# Side-chain replacements in a nanobody against a bacterial carrier domain

The starting design is a 125-residue nanobody whose three binding loops, CDR1 to CDR3, meet a largely helical face of a bacterial carrier domain-containing protein. All structures and binding outcomes described here come from computation rather than measurement. Residues are numbered sequentially along each chain, not by an antibody scheme.

Target: MRLAALPLTPNGKLDRKALPAPDDSAASSQPFEAPCGEVEERLARIWSELLDLPRVGRHDDFFALGGHSLLAVRLIERMRHEDLHADVASIFTAVSLAELARATTRLKEILL

Starting design: EVQLQASGGGFVQPGGSLRLSCAASGYPLEFLDVGWFRQAPGKEREFVSAIGGVRRPGTYYADSVKGRFTISRDNSKNTVYLQMNSLRAEDTATYYCAPTFLDSAGNFASEYDYWGQGTQVTVSS

The two are predicted to dock like this:
């Protein structure tokens, strides 16, 4: 197979060796630690469903586990459906489930 | 719900220009990888161009449009634009915008659920 020595191109030229694979080993280099608290538990369930993983630990990074922009849109939609609210920037910048959970609030305000 | 809406299509003579817009409400487009795709009657959807978000900066073009089309983003208007110059009959299609991602083969892809109504571009003498 002939390789283009160029960076990844979006026009269909494939260079699998030039792609950094989503690095599951880097995302899982920390020991597994179960989600702590209701927000972390709910987020972990959502992440596991979206990413098709059997479990998600509190130190896992959504994007390192294989997340991307489309799944982030789905994550936001799922969070809103469950009345979990975070700034969109936090979803794209959080480095762990626990960090996102700290930036997430449950919408339980009485105001209608 | 997050909705991306394409607009700005029309009828144009070969060699003409159009600018398409992709707008969203309720979601800052600056964080998303946004792609333009097109579909001619009886053909499969094909990738046209993409602009990366914070996790994948840059602009990307299919070979067939490189040098003629320019993608850009205006975060103050929460809008992505596709400037199409030197249009040809082969550019005739319905154009869609959607969140995009790189699949395992390194190609930009999207899911049907997130693209709205397209905008028709017709290039005809």
């Amino acid at each position: 197979m002939r390789l283009a020595a160029l960076p990844l191109t979006p026009n269909g030229k494939l260079d699998r060796k030039a792609l950094p694979a989503p690095d599951d080993s880097a995302a899982s280099s920390q020991p597994f630690e179960a989600p702590c608290g209701e927000v972390e538990e709910r987020l972990a369930r959502i992440w596991s469903e979206l990413l098709d993983l059997p479990r998600v630990g509190r130190h896992d990074d959504f994007f390192a586990l294989g997340g991307h922009s489309l799944l982030a849109v789905r994550l936001i939609e799922r969070m809103r459906h469950e009345d979990l609210h975070a700034d969109v920037a936090s979803i794209f910048t959080a480095v762990s489930l626990a960090e996102l959970a700290r930036a997430t609030t449950r919408l339980k305000e009485i105001l209608l | 719900e997050v909705q991306l809406q394409a607009s700005g299509g029309g009828f144009v003579q070969p060699g003409g220009s159009l600018r398409l817009s992709c707008a969203a409400s309720g979601y800052p487009l600056e964080f998303l990888d946004v792609g333009w795709f097109r579909q001619a009657p009886g053909k499969e959807r094909e990738f046209v161009s993409a602009i990366g978000g914070v996790r994948r900066p840059g602009t990307y073009y299919a070979d067939s449009v490189k040098g003629r089309f320019t993608i850009s983003r205006d975060n103050s208007k929460n809008t992505v634009y596709l400037q199409m110059n030197s249009l040809r009959a082969e550019d005739t299609a319905t154009y869609y915008c959607a969140p995009t991602f790189l699949d395992s083969a390194g190609n930009f892809a999207s899911e049907y659920d997130y693209w709205g109504q397209g905008t028709q571009v017709t290039v005809s003498s």

In CDR1, the binder's Y27, P28 and F31 cover a hydrophobic patch formed by target V73, I76, V88, A89 and F92, while L32 and D33 sit at target S69. R55 of CDR2 reaches target F63 and F92. In CDR3, P99, F101, E111 and Y114 surround target L70, with E111 forming a salt bridge to target R74 and Y114 a hydrogen bond to target E77. Each variant is compared with the parent sequence, the best design up to that point.

1. With F101→A and G106→K, both in CDR3, the binder is predicted to grip the target about as well as before. F101 lies against target H68 and L70, whereas alanine reaches only H68. Position 106 makes no stable contact in either form. The binder moves a little and its E111 loses the salt bridge to target R74, so neither that bridge nor the ring at 101 appears essential. The parent sequence is kept.

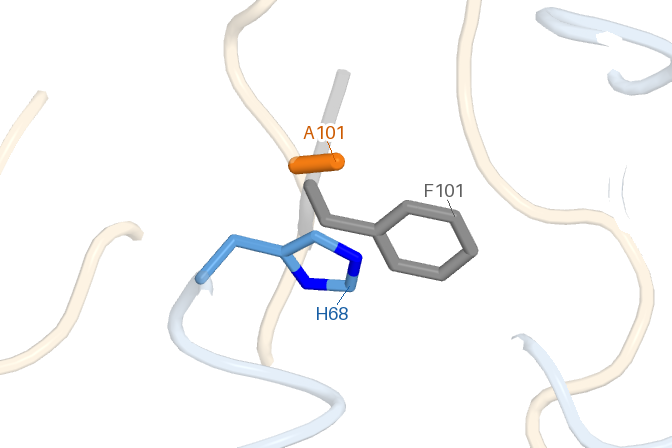
F101→A beside target H68, with the earlier binder overlaid on the new pose; in the close-ups, old side chains are gray, new ones orange and target residues blue. Only one of the repeated predictions is pictured each time, with dashes for its possible hydrogen bonds; a bond that most other predictions lack is treated as absent in the text.

2. The variant carrying R55→S in CDR2 and F101→Y, A105→V and Y114→Q in CDR3 underperforms the parent sequence in predicted binding. It cannot be placed reliably on the target, so its contacts are unknown. Serine is probably too short to reach target F63 and the F92 backbone as R55 does, and glutamine lacks the ring that Y114 lays across target L70, V73, R74 and E77. No single replacement can be blamed, and none is kept.

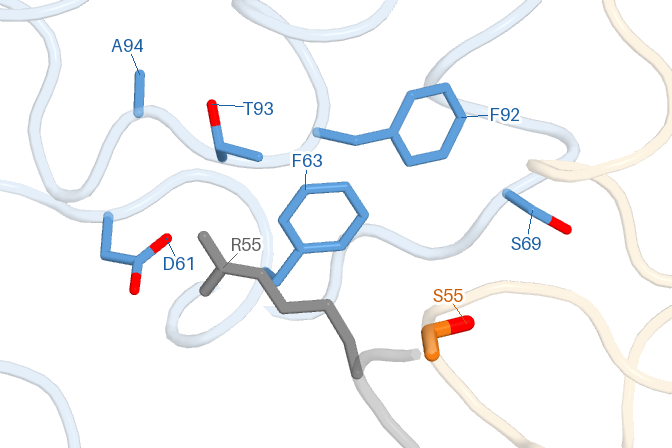
R55→S, with target D61, F63, F92 and nearby residues.

3. On replacement of E111→Q in CDR3, modelled binding holds steady. Glutamine is similar in size to glutamate and still rests against target L70, but it has no charge with which to form the salt bridge to target R74. The bridge seems to add little, perhaps because water competes for charges at a protein surface. The parent sequence stays.

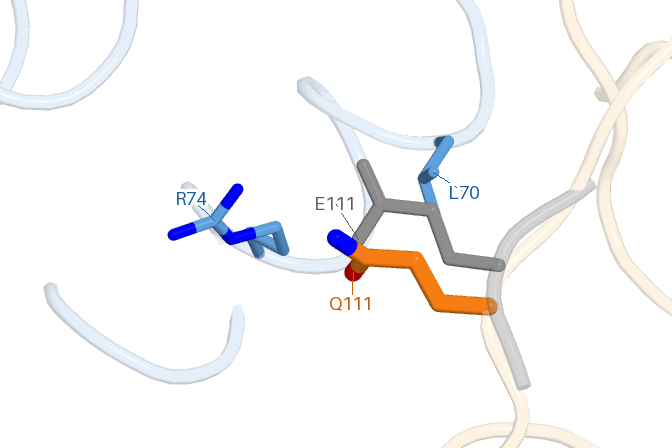
E111→Q, with target L70 and R74.

4. Introducing Y27→H in CDR1 with P99→K, F101→Y and F108→S in CDR3 sharply lowers predicted affinity, and no dependable binding pose emerges. In the parent sequence, Y27 touches target V73, I76 and V88, and P99 touches target L70 and V73. A more polar ring and a long, charged lysine are plausibly poor partners for these nonpolar side chains, although their effects cannot be separated from the other changes. The variant is dropped.

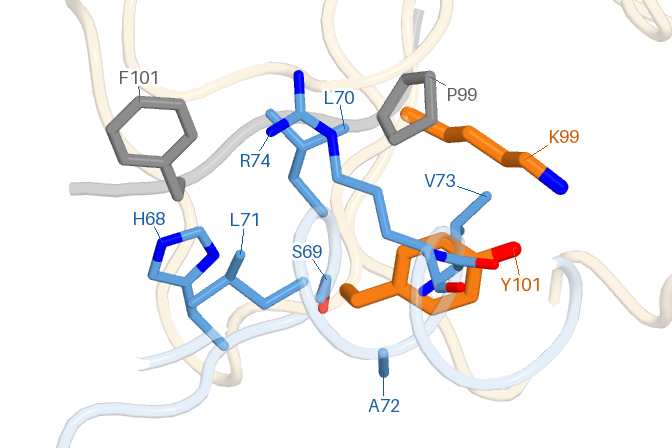
F101→Y and P99→K, with the variant overlaid on the earlier pose beside target H68 to R74.

5. Computed affinity following L102→F and Y114→G, both in CDR3, turns out essentially unchanged. Position 102 stays clear of the target. Glycine gives up all the contacts of Y114, including its hydrogen bond to target E77, and the binder's F101 slips off target L70 as the pose adjusts. The contacts do not explain why this costs so little, but Y114 appears less important than its footprint suggests. Neither replacement is carried forward.

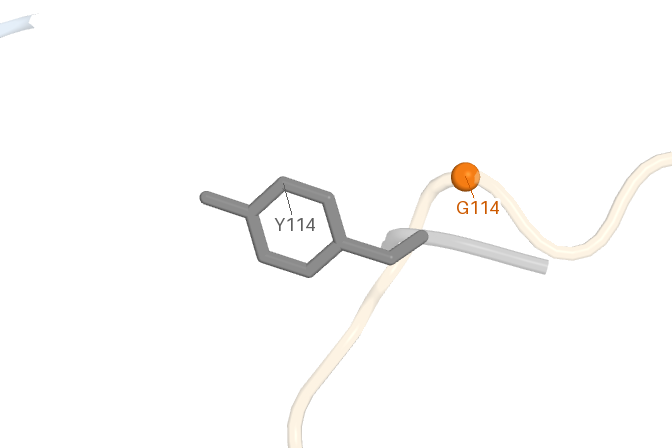
Y114→G, with the earlier binder overlaid on the new pose and no target residue near enough to draw.

6. Predicted affinity after L29→I in CDR1 and F108→W in CDR3 is improved. Neither position holds a stable contact with the target before or after. The binder settles differently, and its D33 trades packing against target S69 for a side-chain hydrogen bond to it, while its P28 leaves target V88 and its Y114 leaves target V73. The benefit may be indirect, through the shape of the loops, and cannot be assigned to either replacement. This variant becomes the parent sequence.

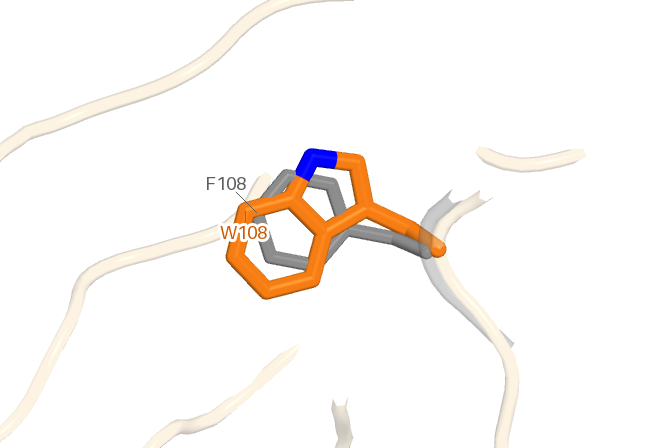
F108→W, with the earlier binder overlaid on the new pose and no target residue within drawing range.

7. With Y27→R and D33→G in CDR1 and F101→P and Y114→K in CDR3, the binder is predicted to grip the target far less well. No trustworthy pose is found. Arginine brings a charge to a position that faces target V73, I76, V88 and F92, and glycine removes the side chain that hydrogen-bonds to target S69. Glycine and proline may also disturb their loops, one by loosening the backbone and the other by constraining it. The parent sequence is unchanged.

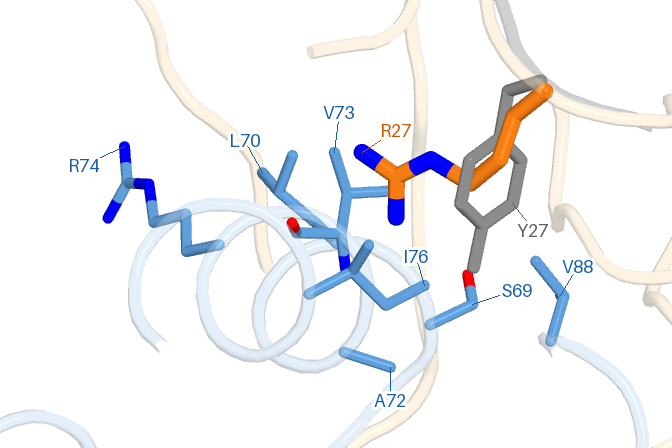
Y27→R, with the variant overlaid on the earlier pose near target V73, I76 and V88.

8. The variant with Y27→R in CDR1 and R55→K in CDR2 falls far short of the parent sequence in modelled binding, and its position on the target is uncertain. R55 now forms a salt bridge with target D61 and lies against target F63 and F92. Lysine preserves the charge, though not the flat end group that suits aromatic neighbours. Y27→R is the more drastic change and, by putting a charge on the hydrophobic patch, the likelier cause, but it is not tested alone. Both are discarded.

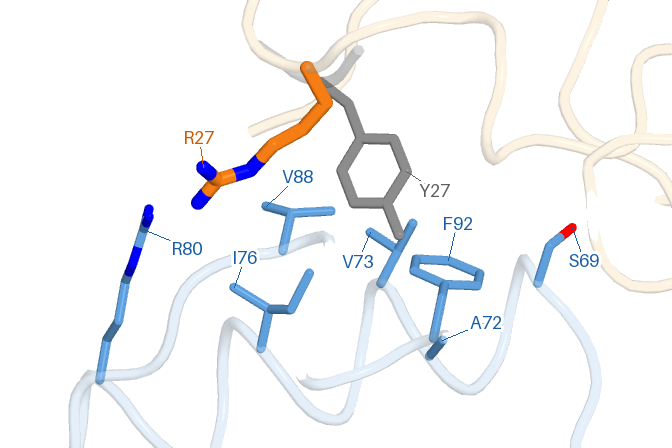
Y27→R, with target V73, I76, V88, F92 and their neighbours.

9. When F31→Y and L32→E in CDR1 are combined with D103→W and S110→N in CDR3, predicted binding drops steeply. The binder adopts another pose, in which Y31 meets target F92 and T93 instead of V88, A89 and F92. E32 hydrogen-bonds to target S69, which leucine only rested against, W103 grazes target G12, and position 110 remains out of contact. The added polar bonds apparently fail to compensate for the altered fit on the hydrophobic patch. The variant is not kept.

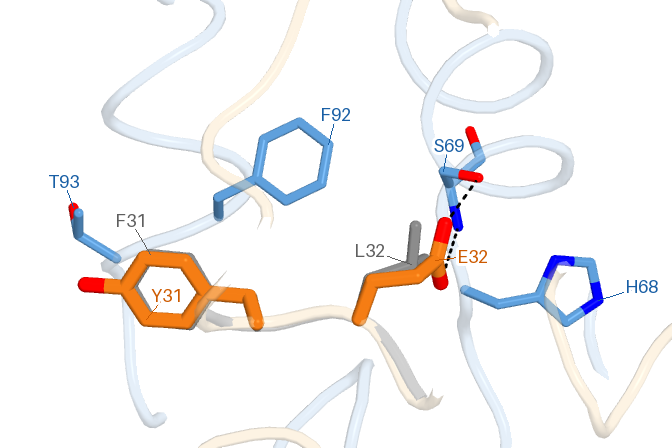
F31→Y and L32→E, with the earlier binder overlaid on the new pose beside target H68, S69, F92 and T93.

10. Introducing R55→W into CDR2 leaves predicted affinity about where it was. Tryptophan keeps the contact with target F92 but gives up target F63 and the salt bridge to target D61. After a small movement, the binder's V2, G26 and P28 engage target E77, R80 and V88, respectively, and its D33 loses the backbone hydrogen bond to target S69. Gains and losses seem to balance, and a positive charge at 55 appears optional. The parent sequence is retained.

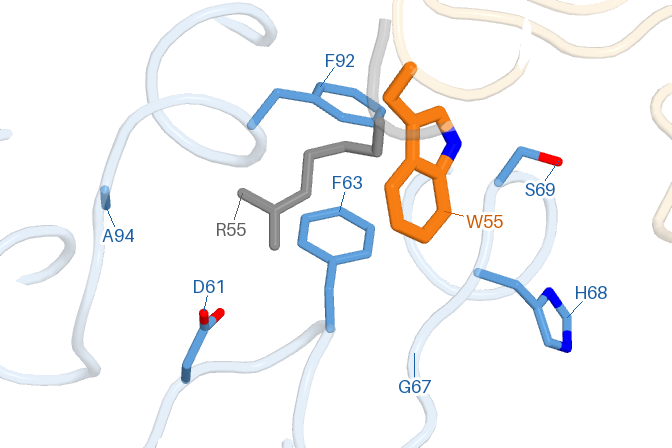
R55→W, with target D61, F63, F92 and surrounding residues.

11. Computed affinity following F31→Q in CDR1 and P99→T, F101→I and Y114→D in CDR3 turns out much lower, with no reliable model of the complex. Glutamine offers a polar amide where F31 covers target V88, A89 and F92, and the other replacements all alter residues that touch target L70. Since variants 1 and 5 tolerate small residues at 101 and 114, suspicion falls more on positions 31 and 99. None is carried forward.

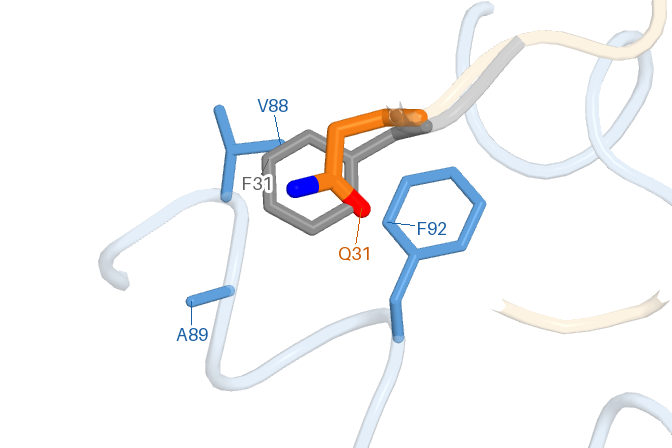
F31→Q, with the variant overlaid on the earlier pose at target V88, A89 and F92.

12. Predicted affinity after D33→Y alone, in CDR1, is greatly reduced. D33 hydrogen-bonds to target S69 through both backbone and side chain, whereas the tyrosine variant finds no convincing pose. The starting design binds in the model without that side-chain bond, so its loss is probably not the whole explanation. More likely, the large ring does not fit where the loop approaches S69. Aspartate is kept.

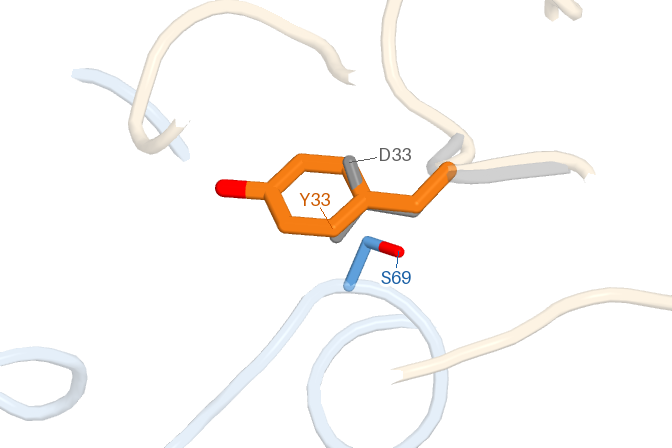
D33→Y, with the variant overlaid on the earlier pose beside target S69.

13. With L32→I in CDR1 and D103→K in CDR3, the modelled grip on the target is about the same. Isoleucine keeps leucine's contact with target S69 and also reaches target F92, a suitable nonpolar partner. Position 103 has no lasting contact with either charge. The binder's R55 gains a hydrogen bond to the backbone of target A94 while its D33 loses the side-chain bond to S69, which may amount to an even exchange. The parent sequence stands.

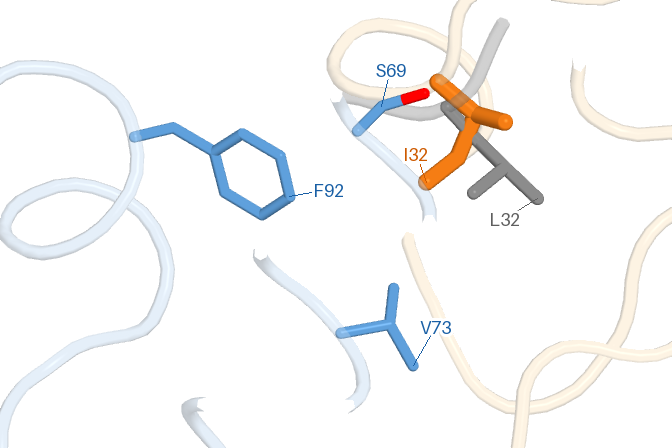
L32→I, with target S69, V73 and F92.

14. The D113→K variant, altered only in CDR3, outperforms the parent sequence in predicted binding. D113 makes no stable contact, and the lysine comes near target R74, a like charge that would normally repel it. The binder also moves, giving its R55 a hydrogen bond to the backbone of target A94. That bond also appears in variant 13 without a net gain, so the contacts do not fully explain the result. A better charge match with nearby target E77 is one possibility. D113→K joins the parent sequence.

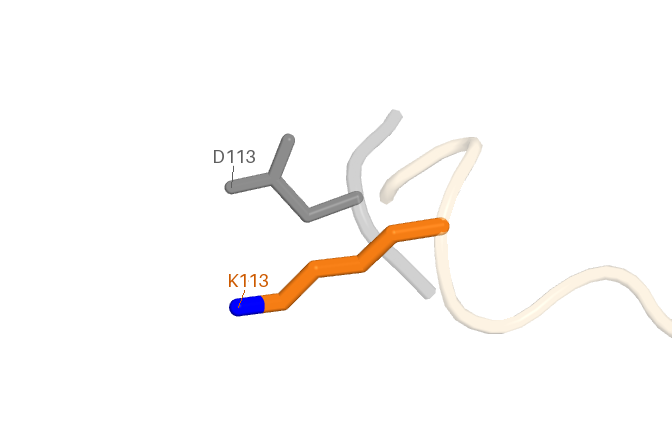
D113→K, with no target residue close enough to be drawn.

15. On replacement of F31→Y in CDR1 and F101→Y in CDR3, modelled binding drops. Both rings keep their partners: target V88, A89 and F92 for position 31, and target H68 and L70 for position 101. Elsewhere, the binder's Y27 gains contact with target F92 and its R55 loses the bond to target A94. Each tyrosine adds a hydroxyl that finds no hydrogen bond on the target, which could be costly in a partly buried site. Either or both may be responsible, and the phenylalanines stay.

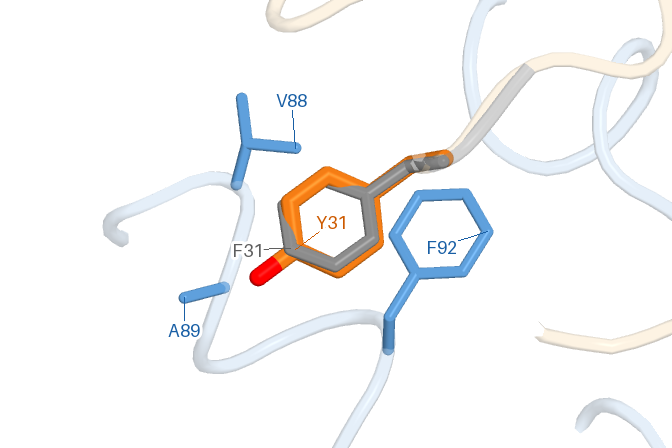
F31→Y, with the earlier binder overlaid on the new pose at target V88, A89 and F92.

16. Introducing F31→Y in CDR1 with P99→F, F101→L and S104→G in CDR3 greatly lowers expected affinity and leaves the pose unresolved. In the parent sequence, P99 only brushes target L70, and S104 only brushes target M1. A bulky phenylalanine in place of proline may crowd the interface or reshape the loop, adding to any cost of the hydroxyl at 31 or the lost ring at 101. The individual effects are unknown, and the variant is set aside.

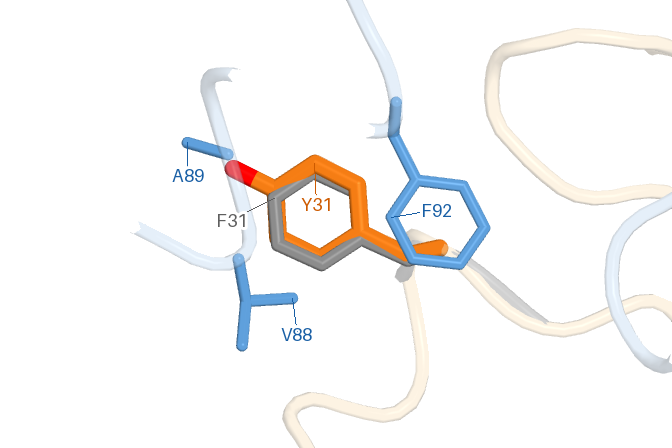
F31→Y, with the variant overlaid on the earlier pose near target V88, A89 and F92.

17. Computed affinity following Y27→L and L32→I in CDR1 and L102→K and Y112→D in CDR3 turns out much higher. Y27 lies against target V73, I76 and V88, while the smaller leucine only skims I76 and V88. I32 sits against target V73 and F92, where L32 made only glancing contact with S69 and V73. Positions 102 and 112 remain off the target. The binder's framework residue V2 now meets target V73 and E77 and forms a backbone hydrogen bond to E77. The binder's D33 loses its side-chain bond to S69, and its R55 loses the bonds to target D61 and A94. A smaller residue at 27 may let the binder seat more closely, but no replacement is isolated. All four are kept.

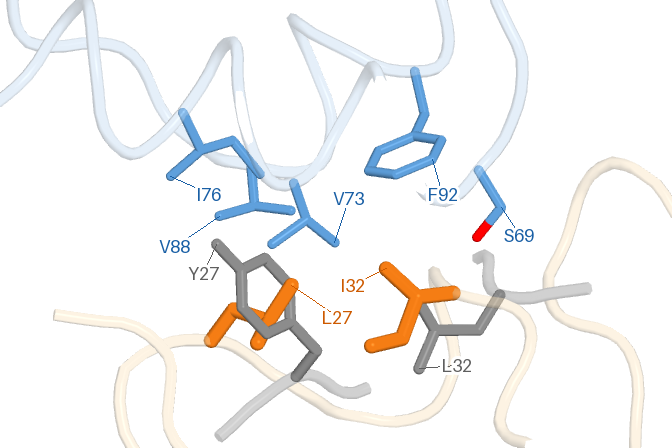
Y27→L and L32→I, with target S69, V73, I76, V88 and F92.

Variant 17 is the best design overall, with a confidently modelled interface and predicted binding far stronger than at the start. It carries Y27→L, L29→I, L32→I, L102→K, F108→W, Y112→D and D113→K. In this complex, the binder's K113 forms a salt bridge with target E77, its G26 backbone hydrogen-bonds to target R80, and its V54 touches target F92.

Final design: EVQLQASGGGFVQPGGSLRLSCAASGLPIEFIDVGWFRQAPGKEREFVSAIGGVRRPGTYYADSVKGRFTISRDNSKNTVYLQMNSLRAEDTATYYCAPTFKDSAGNWASEDKYWGQGTQVTVSS

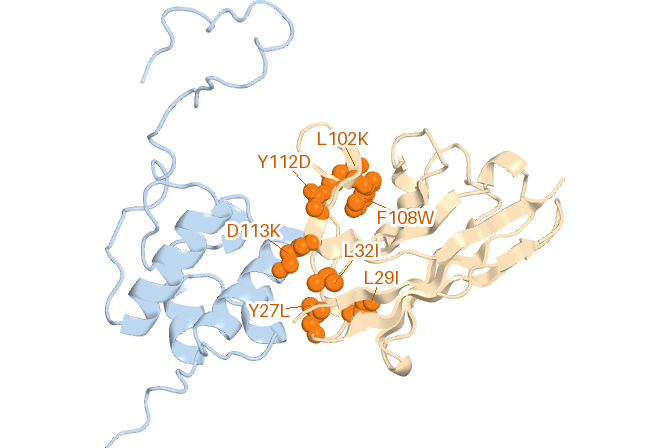
The whole final complex, with the target pale blue, the binder pale orange and side chains that differ from the start shown as orange spheres.

The predictions favor a binder that covers the target's hydrophobic patch at V73, V88, A89 and F92 with nonpolar CDR1 side chains: phenylalanine at 31, isoleucine at 32 and a modest one such as leucine at 27. They also favor a compact aspartate at 33 beside target S69, proline at 99 and phenylalanine at 101 around target L70, and lysine at 113 near target E77. The salt bridges from binder positions 55 and 111 and the ring at 114 appear individually dispensable, while positions with no direct contact can still matter.

The clearest thing to avoid is a bulky ring at binder position 33. Histidine or arginine at 27, tyrosine or glutamine at 31, tyrosine at 101 and every replacement tried at 99 also accompany weaker predicted binding, although that evidence comes only from combined replacements.